The target is a MalT-like TPR region domain-containing protein from Sclerotinia sclerotiorum.

Target sequence: MYTIPELSELSESPESPELPQLSEITHEYNSAHHQTNPTFAEQGHPKDAPEISKRAFKQYVNLQLIKSCALLEISELDQALGHVEEALFIAEDKNLFYEISKCHLYRGLCFIEMKRWREAKIALVRGVNVRGWGGRVEELMREVQMRIDEDKRGRNQEA

Starting minibinder: MSKSRKRRRIIIVIEIVEMLVAAIERALSAPDSDDPNAELVVKPIDNVDKYLKKLLQRLSSED

A model of the two together, with the target as the first chain:
Amino acid sequence: MYTIPELSELSESPESPELPQLSEITHEYNSAHHQTNPTFAEQGHPKDAPEISKRAFKQYVNLQLIKSCALLEISELDQALGHVEEALFIAEDKNLFYEISKCHLYRGLCFIEMKRWREAKIALVRGVNVRGWGGRVEELMREVQMRIDEDKRGRNQEA
Amino acid sequence: MSKSRKRRRIIIVIEIVEMLVAAIERALSAPDSDDPNAELVVKPIDNVDKYLKKLLQRLSSED
């Protein structure tokens, strides 16, 4: 139904890498694991430690949001919302202010697919400043408001 | 592409994300979570999320 702009914002050369082989992705993961026993000298940048932890939490949040997008594509809506809410909890706990806005935007997308229009409206307002979504968030909010208004008109006509 | 093939490929993306999340959770759960060793896990992952985003976009745009 809707296209997720973060997926569209990826560099989209027609020569974008073909579907990556699972072995290539596993190799990067295994390489990270094989370096878990550094010497003291290889630990060597202690003043970077707080920034590394914050970067890791940002990665966690963003990976959970990618997972949520994938779950939306296969209509696993409750799971998608659950992973966004896990990401939001971490983003709030670690004061990742940009990621908080991003999580709210993704909550809004989940609520739209669930047809929870009022909840979607509230979440989208909180995600309006996410980069690459600009006018699309406003367009989504207009569509959600139209659905809210249609529900009210339908109830009034039935009454 | 058939709906079941697309779904299966999207599930593979989900499984890859779960592996990466688990690695980050382990690195962050150690008693010394400020340990520089967390960077040895985090830096390789930075490039993988770009690939996963592109992969998901291609799968989403196919029928």

All structures and binding changes described here are computed predictions, not measurements.

Will mutating the binder's isoleucine 24 to valine and leucine 52 to asparagine strengthen predicted binding? Ile24 rests against target Ala56, Gln59 and Tyr60, while Leu52 grazes target Leu63. No, binding is predicted to weaken, and the start remains the working design. The binder shifts, Val24 loses target Gln59, and Asn52 meets target Ile66 and hydrogen-bonds to target Asn62. Lost nonpolar surface may outweigh that bond, but neither mutation can be blamed alone.

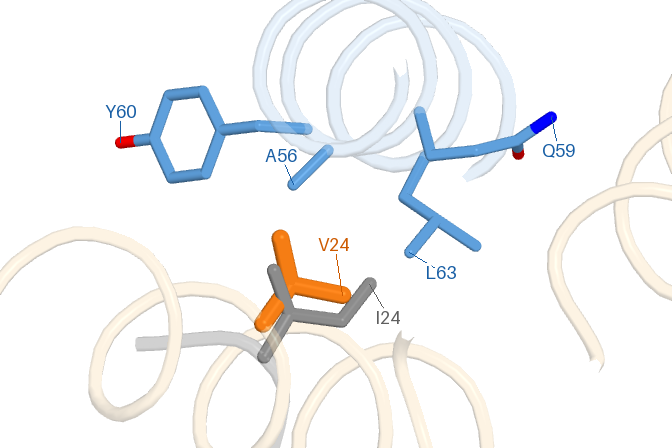
Isoleucine 24 to valine, with the old side chain gray, the new one orange, and target Ala56, Gln59, Tyr60 and Leu63 blue. Only one of the repeated predictions is pictured each time, with dashes for its possible hydrogen bonds; the text counts only contacts that most of the models share.

Is glutamate 18 to alanine, with leucine 56 to asparagine, predicted to be an improvement? Glu18 forms a salt bridge with target Lys67, and Leu56 sits among target Leu7, Cys69 and Ala70. No, it is a large step backward, with no reliable bound structure. A polar amide probably suits that greasy patch poorly, though removing the salt bridge could also contribute.

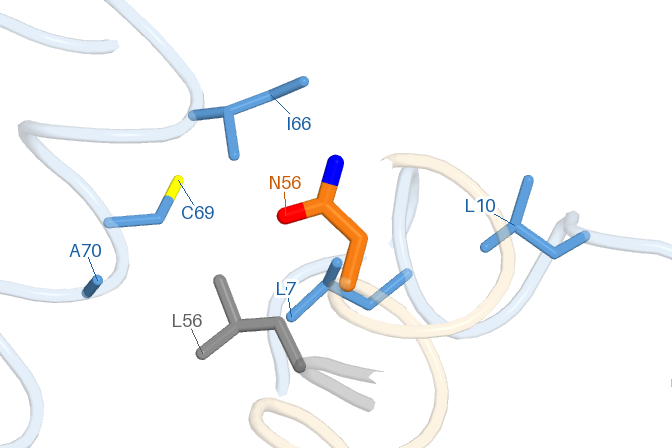
Leucine 56 to asparagine, overlaid on the earlier pose, near target Leu7, Cys69 and Ala70.

Leucine 28 to tyrosine and leucine 40 to isoleucine: gain, loss or wash? Leu28 contacts target Ala56 and Phe57, and Leu40 brushes target Ala32. The prediction is a wash, so neither is kept. Tyr28 lies against target Phe40, Ser53 and Phe57, while Ile40 finds no lasting partner. The aromatic ring seems to trade one set of contacts for a comparable one.

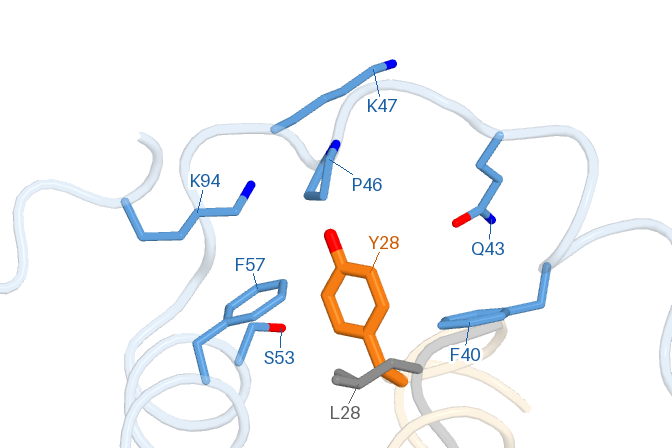
Leucine 28 to tyrosine near target Phe40, Ser53 and Phe57, with the old binder overlaid on the new pose.

Where does a variant with isoleucine 11 to tryptophan, asparagine 37 to aspartate and valine 42 to alanine stand? Ile11 grazes target Ile74, Asn37 has no stable contact, and Val42 touches target Arg55 and Ala56, with a backbone hydrogen bond to target Gln59. It is predicted to fall behind the working design. Trp11 settles against target Ile74, Asp37 stays free, and Ala42 only skims target Gln59. The lost hold at position 42 is the likeliest cost.

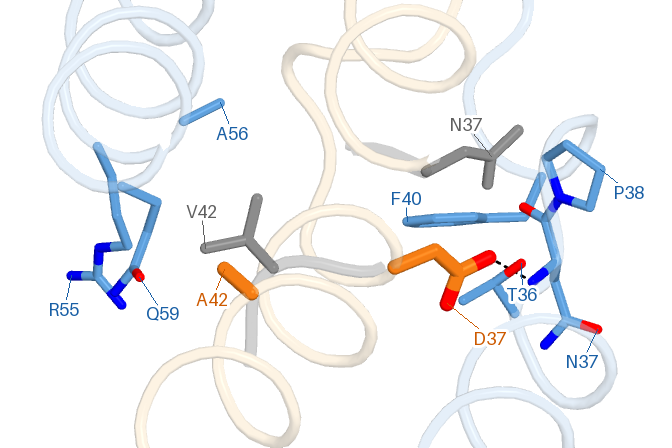
Valine 42 to alanine and asparagine 37 to aspartate, with target residues including Arg55, Ala56 and Gln59.

Will leucine 20 to isoleucine, glutamate 25 to tyrosine and leucine 55 to serine let the binder engage more strongly? Leu20 lies against target Tyr29 and Leu63, Glu25 against target Tyr60, and Leu55 against target Leu19 and Pro20. No, predicted binding is far weaker. The binder cannot be placed with confidence, so contacts cannot explain the result, although disturbing two nonpolar sites at once is a plausible cause.

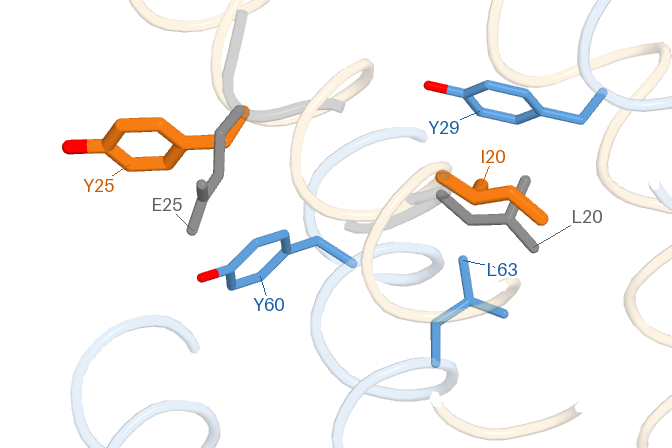
Leucine 20 to isoleucine and glutamate 25 to tyrosine, with target Tyr29, Tyr60 and Leu63.

Is leucine 20 to isoleucine an improvement when paired with arginine 7 to serine? Arg7 leans on target Ile74, hydrogen-bonds to its backbone and forms a salt bridge with target Glu76. No, the prediction is a long step backward, again without a dependable pose. Suspicion falls on the shared Ile20, which branches closer to the backbone than leucine and may fit badly, but it is not tested alone.

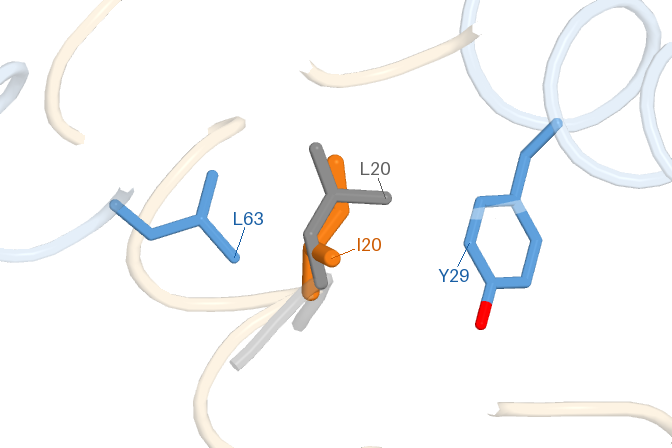
Leucine 20 to isoleucine beside target Tyr29 and Leu63.

Is lysine 43 to glutamine a gain, a loss or a wash? Lys43 only just reaches target Arg55. It is a predicted wash and is set aside. Gln43 brushes target Gln59, and the shifted binder gains a salt bridge from its Lys6 to target Glu73. Position 43 appears too peripheral for this swap to matter.

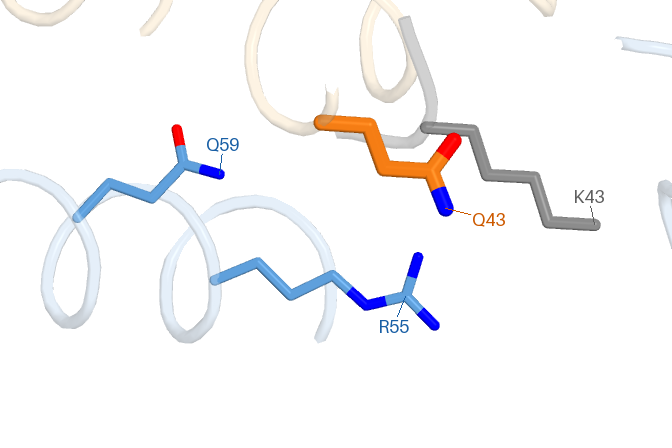
Lysine 43 to glutamine near target Arg55 and Gln59.

Where do arginine 7 to glutamine and lysine 53 to aspartate leave the binder? Arg7 holds target Ile74 and Glu76, while Lys53 touches target Ile66 near the like charge of target Lys102. They leave it level with the working design in predicted binding, and are not kept. Gln7 merely grazes target Ile74, and Asp53 target Ile66 and Tyr106. Either relief from repulsion offsets the lost contacts, or Arg7 matters less than its bonds suggest.

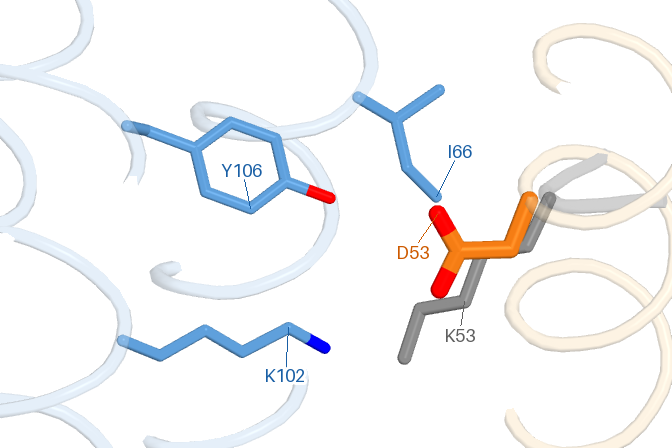
Lysine 53 to aspartate near target Ile66, Lys102 and Tyr106, with the old binder overlaid on the new pose.

Will isoleucine 45 to valine and tyrosine 51 to lysine tighten the binder's grip? Ile45 contacts target Gln59, and Tyr51 has no consistent partner. Yes, binding is predicted to be stronger, and this becomes the working design. Val45 keeps the same contact, while Lys51 meets target Ile25 and forms a salt bridge with target Glu28. That charge pair is the likeliest benefit, though the pose also shifts, bringing binder Ile16 against target Leu10.

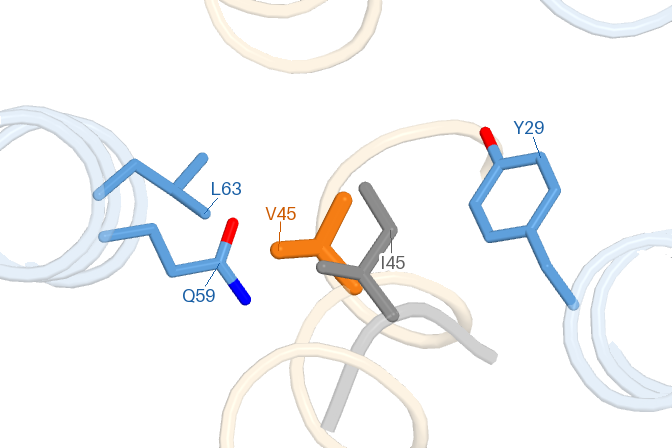
Isoleucine 45 to valine among target Tyr29, Gln59 and Leu63.

Does methionine 19 to asparagine, with leucine 28 to tyrosine, improve on that? Met19 now touches target Glu6 and Leu10, and Leu28 target Ala56 and Phe57. No, it is a predicted step backward. Asn19 loses contact, while Tyr28 keeps leucine's partners and hydrogen-bonds to target Ser53. Since Tyr28 is tolerated in an earlier variant, losing methionine's long nonpolar chain is the more probable cause.

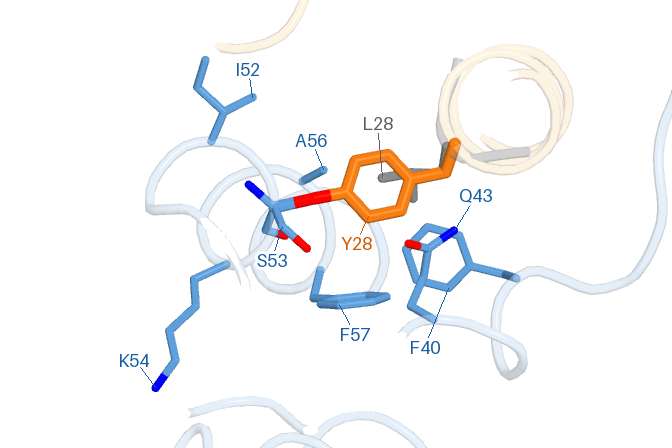
Leucine 28 to tyrosine near target Ser53, Ala56 and Phe57, with the old binder overlaid on the new pose.

Valine 42 to methionine: gain, loss or wash? Val42 still sits against target Arg55 and Ala56, with its backbone hydrogen bond to target Gln59. The prediction is a loss. Met42 hardly reaches target Arg55, and as the binder moves, its Ser60 loses a hydrogen bond to target Glu73. Together with the alanine variant, this suggests a site sized for valine's compact branch.

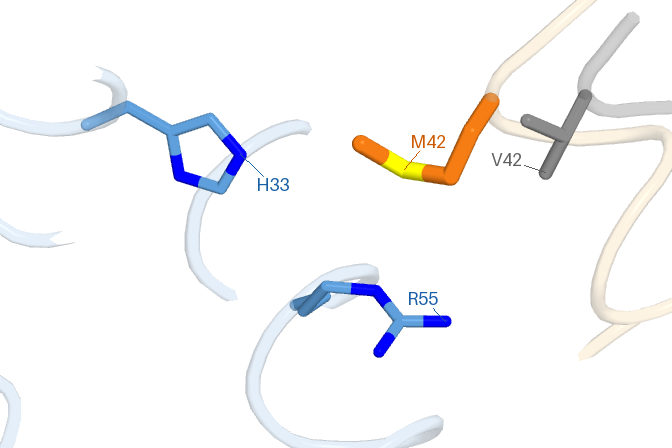
Valine 42 to methionine near target His33 and Arg55, with the old binder overlaid on the new pose.

Where does arginine 8 to glutamine, with isoleucine 12 to glutamate, stand? Arg8 has no lasting contact, and Ile12 meets target Leu19 and Leu22. It is predicted to be level with the working design, which stays unchanged. Neither new residue holds the target, but a shift brings binder Val45 to target Tyr29 and binder Lys51 to target Pro20, perhaps compensating.

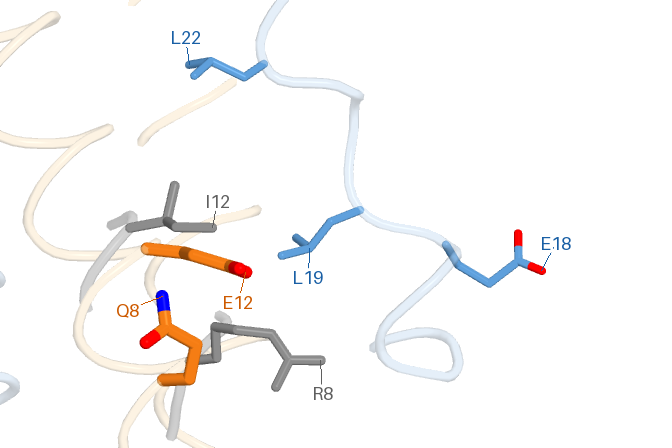
Isoleucine 12 to glutamate and arginine 8 to glutamine, with target Glu18, Leu19 and Leu22.

Will asparagine 47 to lysine let the binder engage more strongly? Asn47 lightly touches target Glu28. Yes, predicted binding strengthens, and the mutation is carried forward. Lys47 rests on target Ala32, and binder Val48 gains contact with target Glu28. Lysine's reach probably helps, and its charge may suit the nearby glutamate, although no new salt bridge appears.

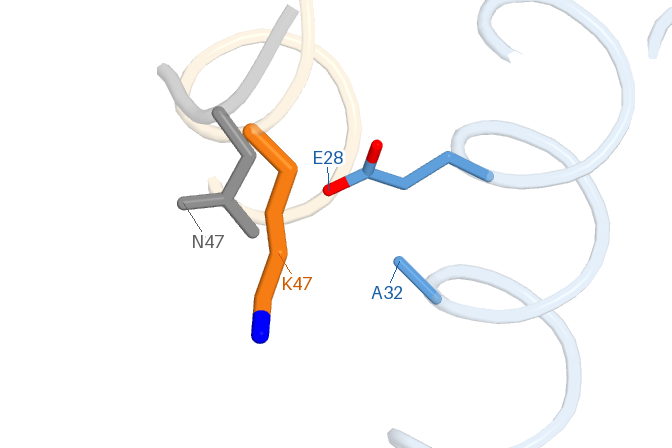
Asparagine 47 to lysine beside target Glu28 and Ala32.

Is serine 60 to methionine predicted to be an improvement? Ser60 touches and hydrogen-bonds to target Glu73. No, it is roughly equal, and serine stays. Met60 lies against target Cys69 and Glu73, so added packing seems to balance the lost hydrogen bond.

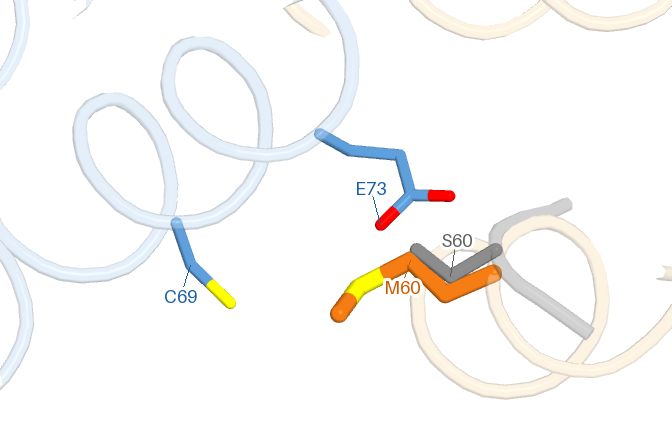
Serine 60 to methionine beside target Cys69 and Glu73.

Do leucine 40 to histidine and aspartate 49 to glutamate make a gain, a loss or a wash? Leu40 now touches target Tyr2 and has a backbone hydrogen bond to target His33, while Asp49 skims target Leu63 and Ile66. They make a predicted gain, and both join the working design. His40 keeps the backbone bond, hydrogen-bonds to target Thr36 and lies along target Asn37 and Pro38. Glu49 makes only glancing contacts, so histidine's polar ring pairing with this loop is the likelier explanation.

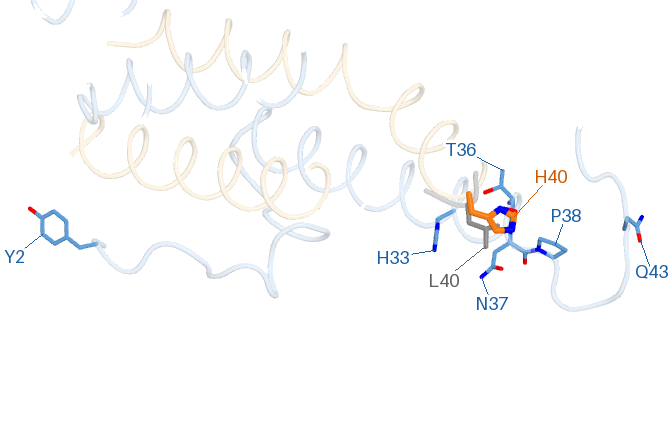
Leucine 40 to histidine with target Tyr2, His33, Thr36, Asn37 and Pro38.

Where does the binder stand with valine 17 to leucine, isoleucine 24 to valine and serine 60 to methionine? Val17 contacts target Leu63 and Lys67, Ile24 target Ala56, Gln59 and Tyr60, and Ser60 target Glu73. It is predicted to move ahead, and all three are kept. Leu17 meets target Ile66 and Lys67, Val24 retains only target Tyr60, and Met60 touches target Cys69 and Glu73. The binder shifts, bringing its Ile14 to target Ile74 and its Val21 to target Gln64, while its Glu18 loses the salt bridge. Leu17 may drive the gain, since the other two bring none in earlier variants, but it is not isolated.

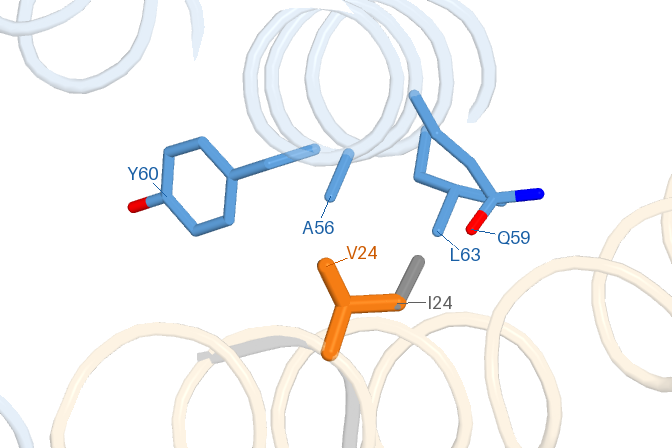
Isoleucine 24 to valine near target Ala56, Gln59 and Tyr60, with the old binder overlaid on the new pose.

This last variant is the best overall, with a confidently modelled interface and far better predicted binding than the start. It carries Leu17, Val24, His40, Val45, Lys47, Glu49, Lys51 and Met60.

Final sequence: MSKSRKRRRIIIVIEILEMLVAAVERALSAPDSDDPNAEHVVKPVDKVEKKLKKLLQRLMSED

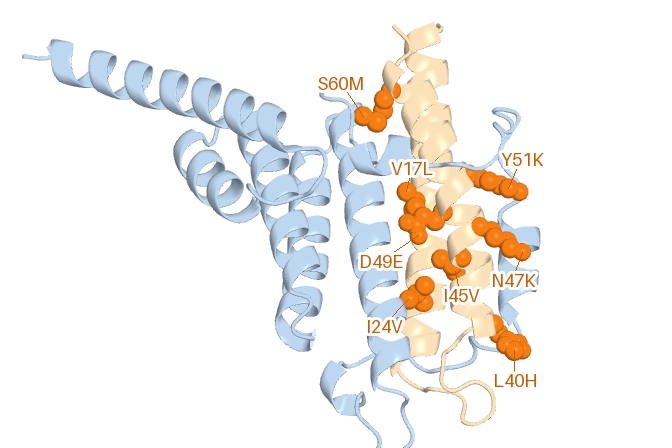
The final complex, with the target pale blue, the binder pale orange and side chains that differ from the start as orange spheres.

The predictions favor a binder that lays nonpolar side chains along the target helix from Ala56 to Ile74. The binder's first helix supplies Ile10, Ile14, Leu17, Leu20, Val21, Val24 and Leu28, with tyrosine apparently tolerated at 28. Its second helix supplies a compact valine at 42, Leu55 against target Leu19, and Leu56 against target Leu7 and Ala70. Either serine or methionine serves at 60.

Around this core, the predictions favor complementary polar residues. Binder Lys6 and Arg7 pair with target Glu73 and Glu76, though neither bridge is shown to be essential. Lysines at 47 and 51 near target Glu28, and histidine at 40 near target Thr36, all arrive with predicted gains, yet none is among the final pose's steady contacts, so their lasting roles are less certain.

The clearest thing to avoid is methionine at binder position 42, and probably alanine there too. Isoleucine at 20 and small polar residues at 19, 55 or 56 also look unfavorable, although that evidence comes only from variants with several mutations.